Researcher: The target is a carboxymuconolactone decarboxylase-like domain-containing protein from Limosilactobacillus fermentum, possibly just one domain of it. The binder is a 121-residue nanobody, numbered sequentially along its chain.

Target: MRDRSFLTVTALITKGAFEQLPYHMQTAKANGITKEEIAEMITQLAFYVGWPNAWSAFNIAKEVWGD

Starting design: QVQLVESGGGLVQAGGSLRLSCAASGFTSSIIATWWYRQAPGKEREWVAAIESKYGNAWYADSVKGRFTISRDNAKNTVYLQMNSLKPEDTAVYYCNVLRLDSNFDLYMYWGQGTQVTVSA

Backbone model:
Amino acid sequence: MRDRSFLTVTALITKGAFEQLPYHMQTAKANGITKEEIAEMITQLAFYVGWPNAWSAFNIAKEVWGD
Amino acid sequence: QVQLVESGGGLVQAGGSLRLSCAASGFTSSIIATWWYRQAPGKEREWVAAIESKYGNAWYADSVKGRFTISRDNAKNTVYLQMNSLKPEDTAVYYCNVLRLDSNFDLYMYWGQGTQVTVSA
């Protein structure tokens, strides 16, 4: 479910729960969230939760959606 | 790589206005965010404003809210800082800083050389 995946990933990034984040990003990808959608979400979120957490989230997203 | 050139700085009397420009060249299609920072002599660099590239949402430091406006011209790959109601406290070197995200999720950060703004009493 796409909406639940967006909510779960957002919460994990906000908390800095990066040990759990790869699994939930993999689920988000399987639920049809695209590379561009996750990049946009992390970008917008960064201005509210802080760039250190967002930077970590980008690194994890690279492993999940990267070529 | 991305190259940044700031311009528009100068000397202005208190209450005046300046518009700073940050022109980007190189791999500019993947720029996702731009910031303006400033550094006064003997002080630490401080954040002034930010804009995200896709929707143009902008954020401001409390010290400049209502006086400064950040904007982006995507066609020219240029970010502007319109500075109104300038105060002597705004005197500083102003730097632009951009973040690029490529298709492999690699993040690249670039800084301009800075442009001097001097506000006389």

How does the starting design sit?

Modeller: All the structures and binding outcomes here are computed, not measured. The nanobody covers a helical surface rich in aromatic residues. From CDR1, Ile32 touches target Thr43, while Ala33 and Trp35 meet target Phe47, with Trp35 also reaching Trp51. From CDR2, Glu52, Tyr55 and Trp59 cover target Gln44, Phe47 and Tyr48.

In CDR3, Leu99, Leu101, Leu107 and Met109 spread over target Trp51, Trp55 and Phe58. Binder Phe105 nestles between helices, with Ser103 and Asp106 holding target Lys35 and Lys62, respectively.

Researcher: The first design has Glu52Gln and Phe105Trp. Glu52 hydrogen-bonds to target Gln44, touches Phe47 and lies near the like-charged Glu40. Phe105 contacts target Lys35, Ile38, Ala39, Ala61 and Lys62. What happens?

Modeller: Predicted binding is far weaker, with no reliable pose. Glutamine should ease the charge repulsion, so an oversized tryptophan is a plausible cause, though neither replacement is isolated.

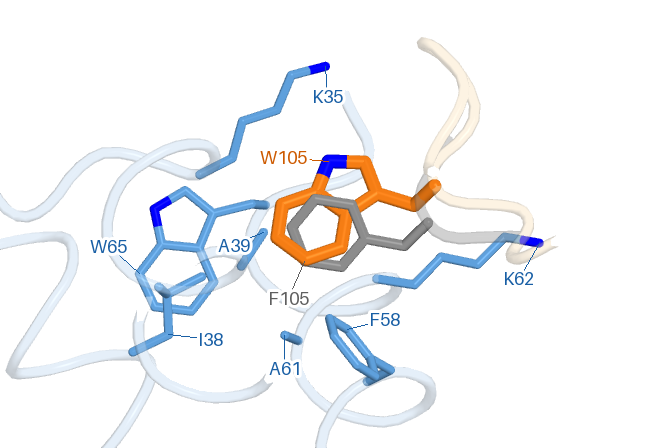
Binder Phe105Trp, old side chain gray and new orange, with target residues including Ile38, Phe58 and Trp65 in blue. Each close-up shows one of several predicted models, with close polar atoms joined by dashes; the discussion ignores those that don't recur across predictions.

Researcher: What about Trp59Leu with Asp106Tyr? Trp59 rests against target Phe47 and Tyr48, and Asp106 forms a salt bridge with target Lys62.

Modeller: This design is much less likely to bind, by the model. Its placement is uncertain, but giving up a broad aromatic face and a charge pair together could explain the loss.

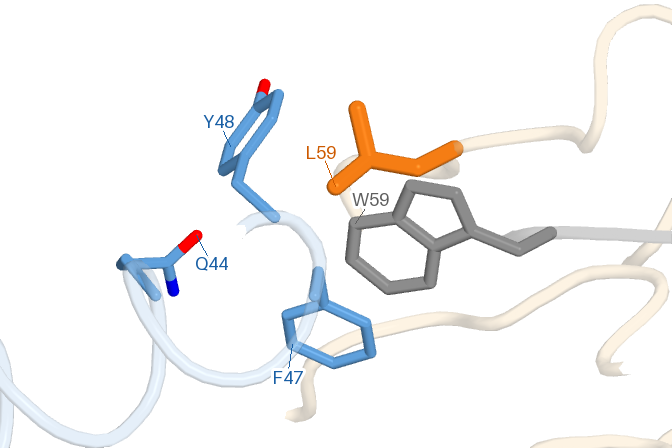
Binder Trp59Leu beside target Gln44, Phe47 and Tyr48.

Researcher: Next are Ile32Ser and Leu107Phe. Ile32 touches target Thr43, and Leu107 lies on target Trp55 and Phe58.

Modeller: The pair is predicted to bind far worse, and no dependable contacts emerge. Serine offers less nonpolar surface, while phenylalanine may fit poorly against the target's rings.

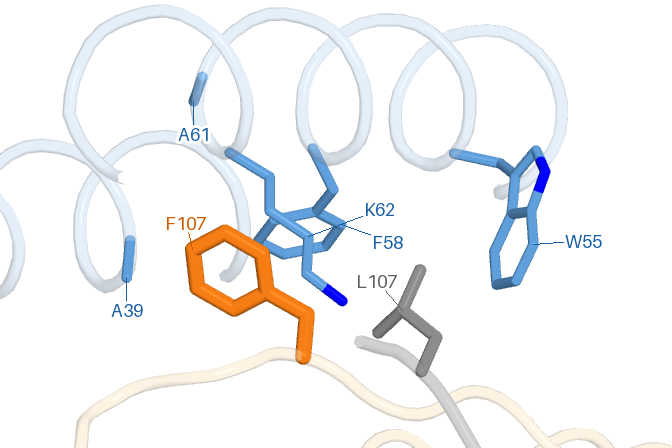
Binder Leu107Phe near target Trp55 and Phe58.

Researcher: How do Leu99Asn and Phe105Ser fare? Leu99 contacts target Trp51 and Trp55, and Phe105 fills the pocket around target Ile38 and Ala61.

Modeller: Predicted binding is much weaker, without a settled pose. Both replacements put polar groups against hydrophobic surfaces, probably sacrificing favorable burial. The starting design is still the parent.

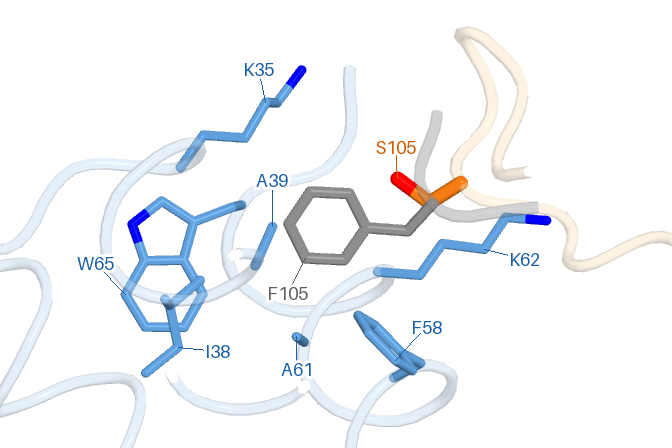
Binder Phe105Ser, laid onto the parent's pose, among target Ile38, Phe58, Ala61 and Trp65.

Researcher: And Ser103Asn with Asp106Asn? Ser103 hydrogen-bonds through its backbone to target Lys35, and Asp106 has that salt bridge to Lys62.

Modeller: This design is predicted to bind better and becomes the parent. Asn103 keeps the backbone bond, Asn106 hydrogen-bonds to target Lys62, and binder Asn104 gains a hydrogen bond to the backbone of target Asp67. The salt bridge thus appears dispensable. The loop may sit more favorably, but neither replacement can take the credit alone.

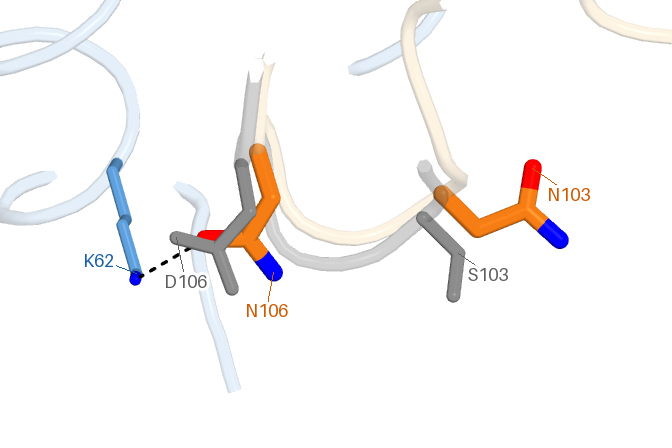
Binder Ser103Asn and Asp106Asn with target Lys62.

Researcher: On that parent come Trp35Met and Tyr55Lys. Binder Trp35 meets target Phe47 and Trp51, and binder Tyr55 leans on target Gln44.

Modeller: Predicted binding is weaker. Met35 reaches the same rings, but Lys55 only grazes target Glu40 and Gln44, and binder Glu52 leaves Phe47. New hydrogen bonds from binder Asn57 and Trp59 to target Gln44 and Tyr48 apparently cannot offset the lost aromatic surface.

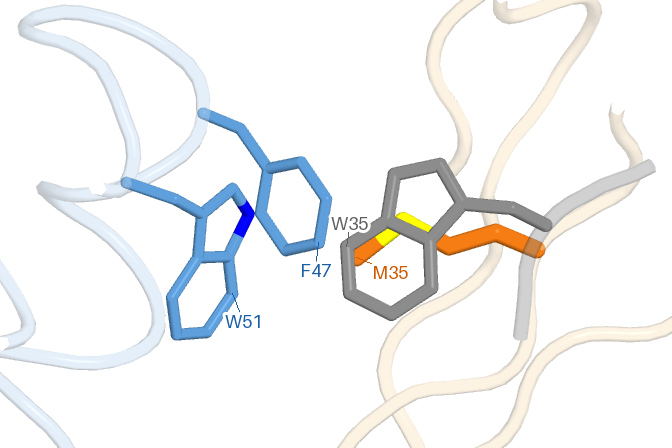
Binder Trp35Met against target Phe47 and Trp51.

Researcher: What of Asn104Asp and Leu107Phe? Asn104 bonds to the backbone of target Asp67, and Leu107 covers target Trp55 and Phe58.

Modeller: By the model, binding is far less likely. Asp104 loses that bond and merely brushes target Lys35 and Lys62, perhaps repelled by Asp67. Binder Tyr55 also slips off target Gln44. Phe107 keeps leucine's partners, although touching the same residues need not mean fitting as well.

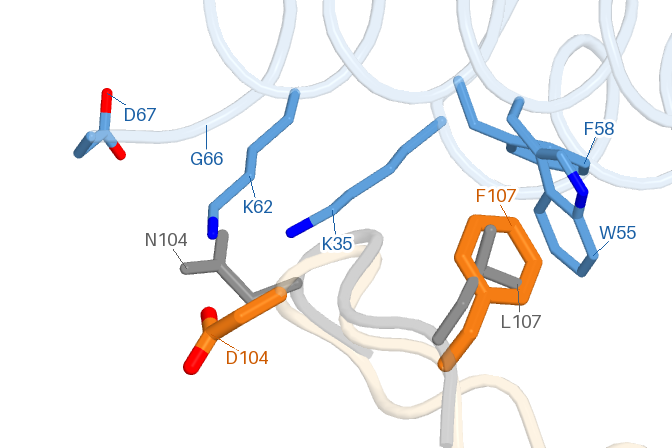
Binder Leu107Phe and Asn104Asp with target Trp55, Phe58, Lys62 and Asp67.

Researcher: Another design combines Ala33Thr and Asn103Asp. Ala33 touches target Phe47, and Asn103 has the backbone bond to target Lys35.

Modeller: It is predicted to bind worse. Thr33 adds target Trp51, and Asp103 retains the bond. Binder Tyr55 shifts from target Gln44 to Glu40, binder Glu52 leaves Phe47, and binder Trp59 gains a hydrogen bond to Tyr48. These mixed changes don't clearly explain the decline.

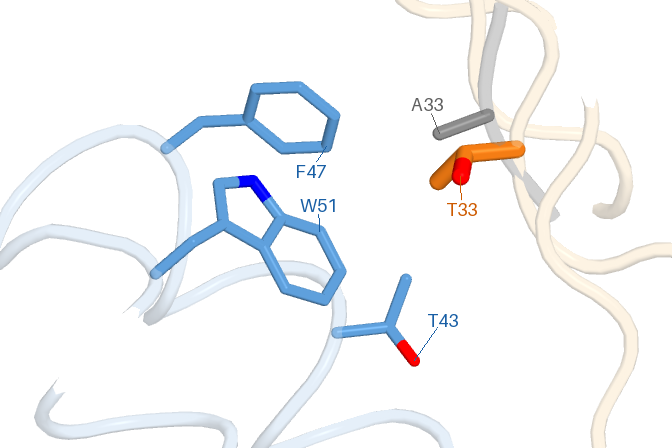
Binder Ala33Thr near target Thr43, Phe47 and Trp51.

Researcher: What do Trp59Met and Leu107Trp do? Trp59 lies against target Phe47 and Tyr48, and Leu107 against target Trp55 and Phe58.

Modeller: They make predicted binding far weaker and leave the pose unresolved. Methionine may cover too little at one site, while tryptophan may crowd the other.

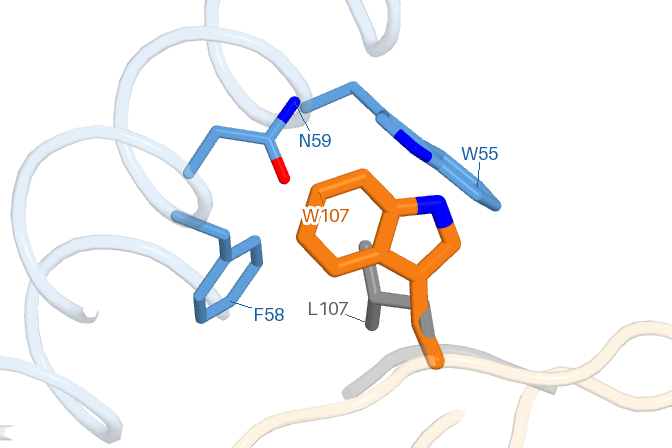
Binder Leu107Trp, laid onto the parent's pose, beside target Trp55, Phe58 and Asn59.

Researcher: Take Ala33Leu with Asn103Ile, again changing the residues that touch target Phe47 and bond to target Lys35.

Modeller: That design is much less likely to bind, by the model, and has no trustworthy placement. Space at binder position 33 may be limited, which would also fit the threonine result, but both designs change position 103 too.

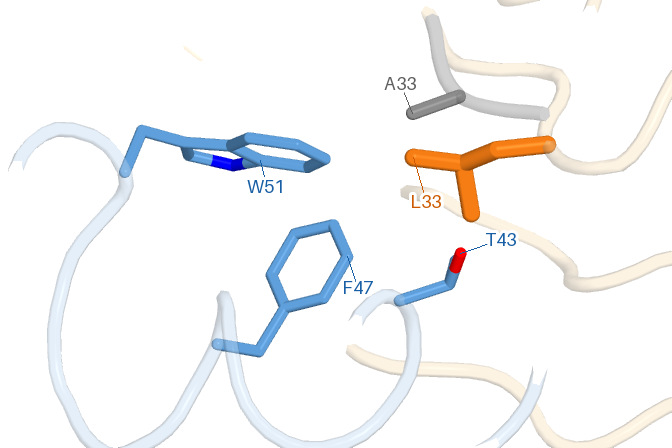
Binder Ala33Leu with target Thr43, Phe47 and Trp51.

Researcher: How about Trp35Phe and Phe105Asn? Trp35 contacts target Phe47 and Trp51. In this parent, Phe105 reaches target Phe58 and Trp65 as well as its original partners.

Modeller: Predicted binding is far weaker, and the contacts cannot be assigned. Asparagine is probably too small and polar for the pocket, and the smaller ring at binder position 35 may add to the cost.

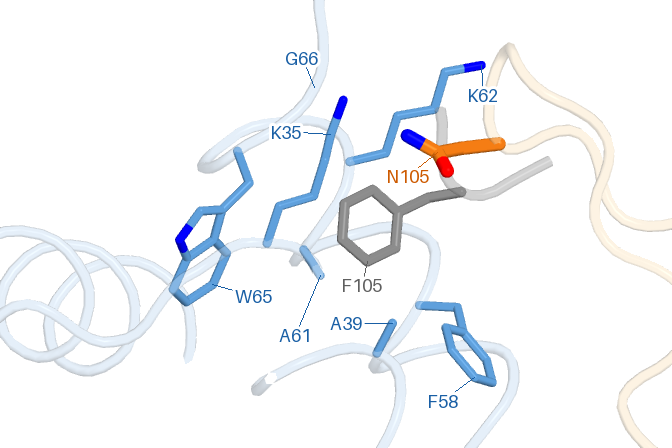
Binder Phe105Asn, laid onto the parent's pose, among target Ala39, Phe58, Ala61 and Trp65.

Researcher: Next come Asn57Tyr and Asn103Leu. Asn57 only skims target Gln44, while Asn103 bonds to target Lys35.

Modeller: This one is predicted to bind worse. Tyr57 remains peripheral, and Leu103 keeps the backbone bond. However, binder Asn104 loses its bond to target Asp67, and Phe105 loses touch with target Phe58, suggesting a less favorable seating of CDR3.

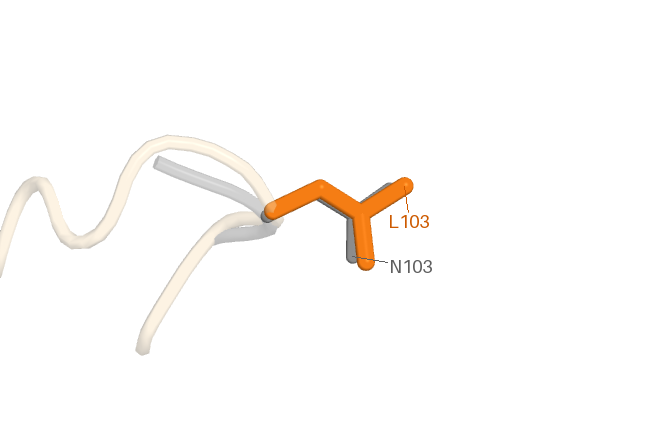
Binder Asn103Leu, with no target residue close enough to be drawn.

Researcher: And Glu52Tyr with Asn57Leu? Glu52 hydrogen-bonds to target Gln44 and touches Phe47, while Asn57 sits at the fringe of Gln44.

Modeller: Binding becomes far less likely, by the model, with no convincing pose. Putting two more hydrophobic side chains around target Gln44 may deprive its amide of polar partners.

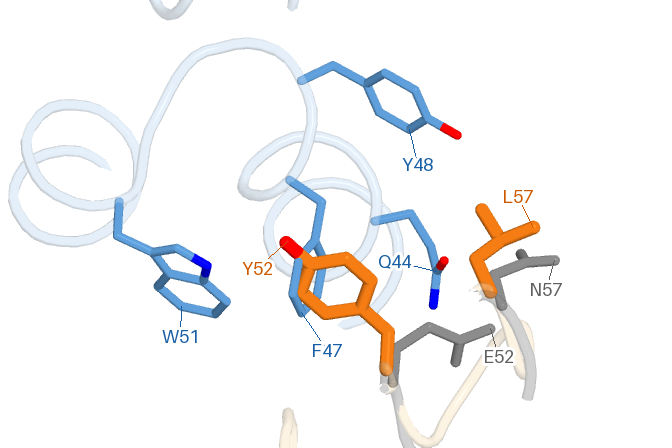
Binder Glu52Tyr and Asn57Leu, laid onto the parent's pose, near target Gln44, Phe47, Tyr48 and Trp51.

Researcher: What follows from Asn103Lys and Asn106Tyr? These asparagines bond to target Lys35 and Lys62, respectively.

Modeller: The design is predicted to bind much worse and cannot be placed reliably. Lys103 brings positive charge toward the target's lysines, and Tyr106 may be too bulky, consistent with the earlier tyrosine there.

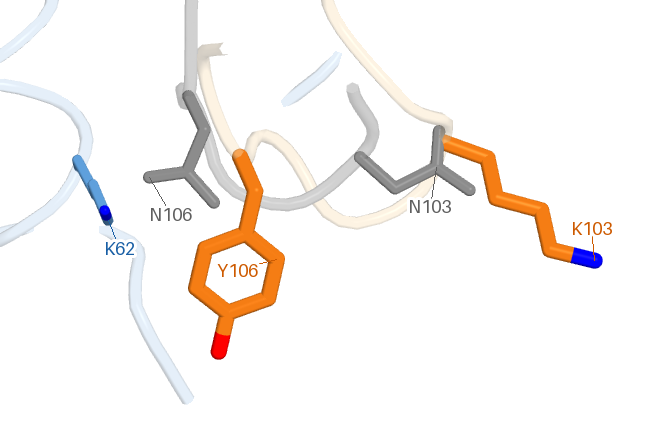
Binder Asn106Tyr and Asn103Lys with target Lys62.

Researcher: Consider Glu52Tyr with Tyr55Phe. Both old residues contact target Gln44, and Glu52 also meets Phe47.

Modeller: Predicted binding is weaker. Tyr52 hydrogen-bonds to target Glu40 and lies against Thr43, Gln44 and Phe47, while binder Phe55 moves to target Glu40. The added contacts don't explain the drop, though the missing hydroxyl or the departure from Gln44 at binder position 55 might matter.

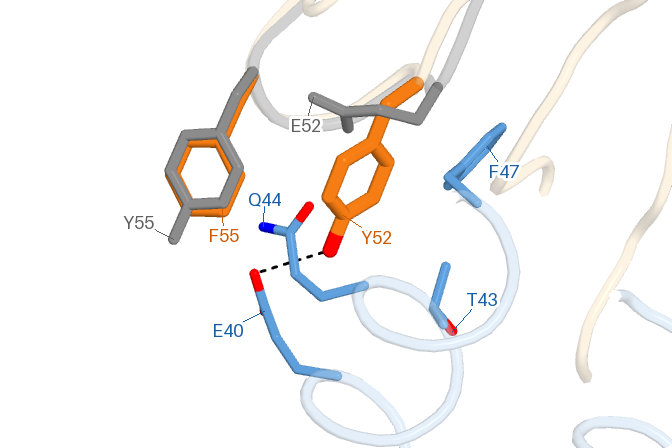
Binder Glu52Tyr and Tyr55Phe beside target Glu40, Thr43, Gln44 and Phe47.

Researcher: What about Ile32Leu and Glu52His? Ile32 touches target Thr43, and Glu52 engages target Gln44 and Phe47.

Modeller: The design is more likely to bind, by the model, and becomes the parent. Leu32 spans target Ala39, Glu40, Thr43 and Phe58. His52 hydrogen-bonds to the backbone of target Glu40 and rests against Glu40, Thr43 and Gln44.

Binder Tyr55 adds target Glu40, and Trp59 adds target Gln44 and a hydrogen bond to Tyr48. Meanwhile, binder Ala33, Leu99 and Leu101 lose target Phe47, Trp55 and Phe58, respectively. A closer fit along the helix and removal of a negative charge near Glu40 may together outweigh those losses.

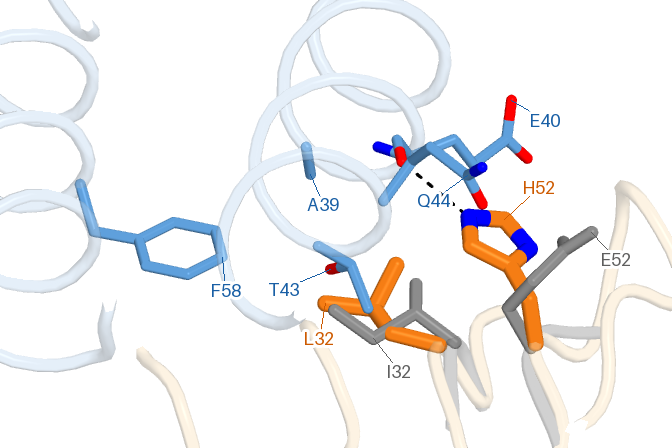
Binder Glu52His and Ile32Leu, the old binder laid onto the new pose, with target Ala39, Glu40, Thr43, Gln44 and Phe58.

Researcher: How do Ala50Leu and Phe105Leu fare on that parent? Ala50 touches target Phe47, and Phe105 occupies the pocket lined by target Ile38, Phe58 and Trp65.

Modeller: Predicted binding is far weaker, with no credible pose. Leucine may be too large at position 50, too small to replace the ring at 105, or both.

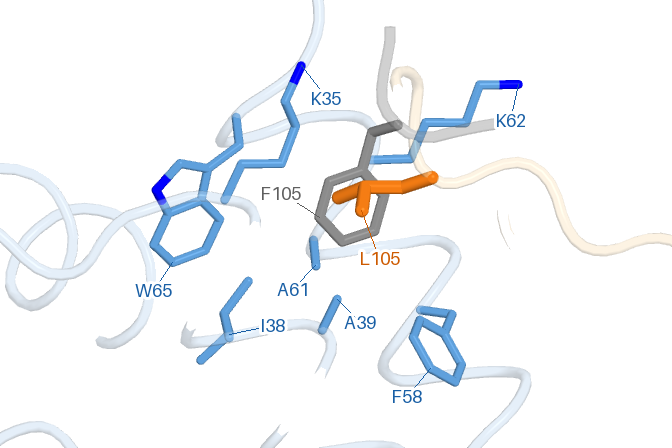
Binder Phe105Leu among target Ile38, Phe58, Ala61 and Trp65.

Researcher: And Asn57Asp with Asn104His? Asn57 scarcely reaches target Gln44, and Asn104 now bonds through its backbone to target Lys62.

Modeller: Predicted binding is stronger, so both replacements are kept. Asp57 hydrogen-bonds to target Gln44. His104 retains the backbone bond, and also lies against target Asp67 and hydrogen-bonds to it. Either or both may help secure the polar edges of the interface.

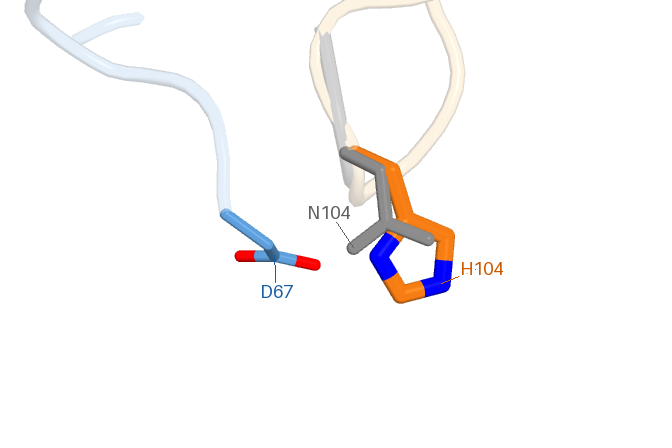
Binder Asn104His beside target Asp67.

Researcher: Which design is best overall?

Modeller: That one, carrying Ile32Leu, Glu52His, Asn57Asp, Ser103Asn, Asn104His and Asp106Asn. It is predicted to bind far better than the start, and its interface is modelled with confidence.

Final design: QVQLVESGGGLVQAGGSLRLSCAASGFTSSILATWWYRQAPGKEREWVAAIHSKYGDAWYADSVKGRFTISRDNAKNTVYLQMNSLKPEDTAVYYCNVLRLDNHFNLYMYWGQGTQVTVSA

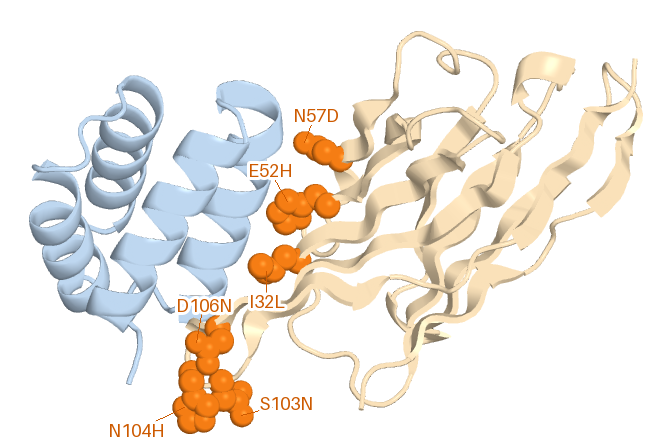
The whole final complex, target pale blue and binder pale orange, with side chains that differ from the start as orange spheres.

Researcher: So what does this target want from a binder?

Modeller: The predictions favor a closely fitted hydrophobic core. Binder Phe105 fills the pocket by target Ile38, Phe58 and Trp65. Binder Trp35 and Trp59 cover target Phe47, Tyr48 and Trp51, while leucines at 32, 99 and 107 add packing and positions 33 and 50 stay small.

Around that core, they favor matched polar groups: binder His52 and Tyr55 by target Glu40, Asp57 for target Gln44, His104 for target Asp67, and Asn106 for target Lys62. Binder position 103 bonds through its backbone, with asparagine in the best designs.

They disfavor designs that replace Phe105, shrink those tryptophans, make 32 or 99 polar, enlarge 33, 50 or 107, put tyrosine at 106, or place an acid near target Asp67. Because the replacements all come in pairs, each single-position preference remains an inference.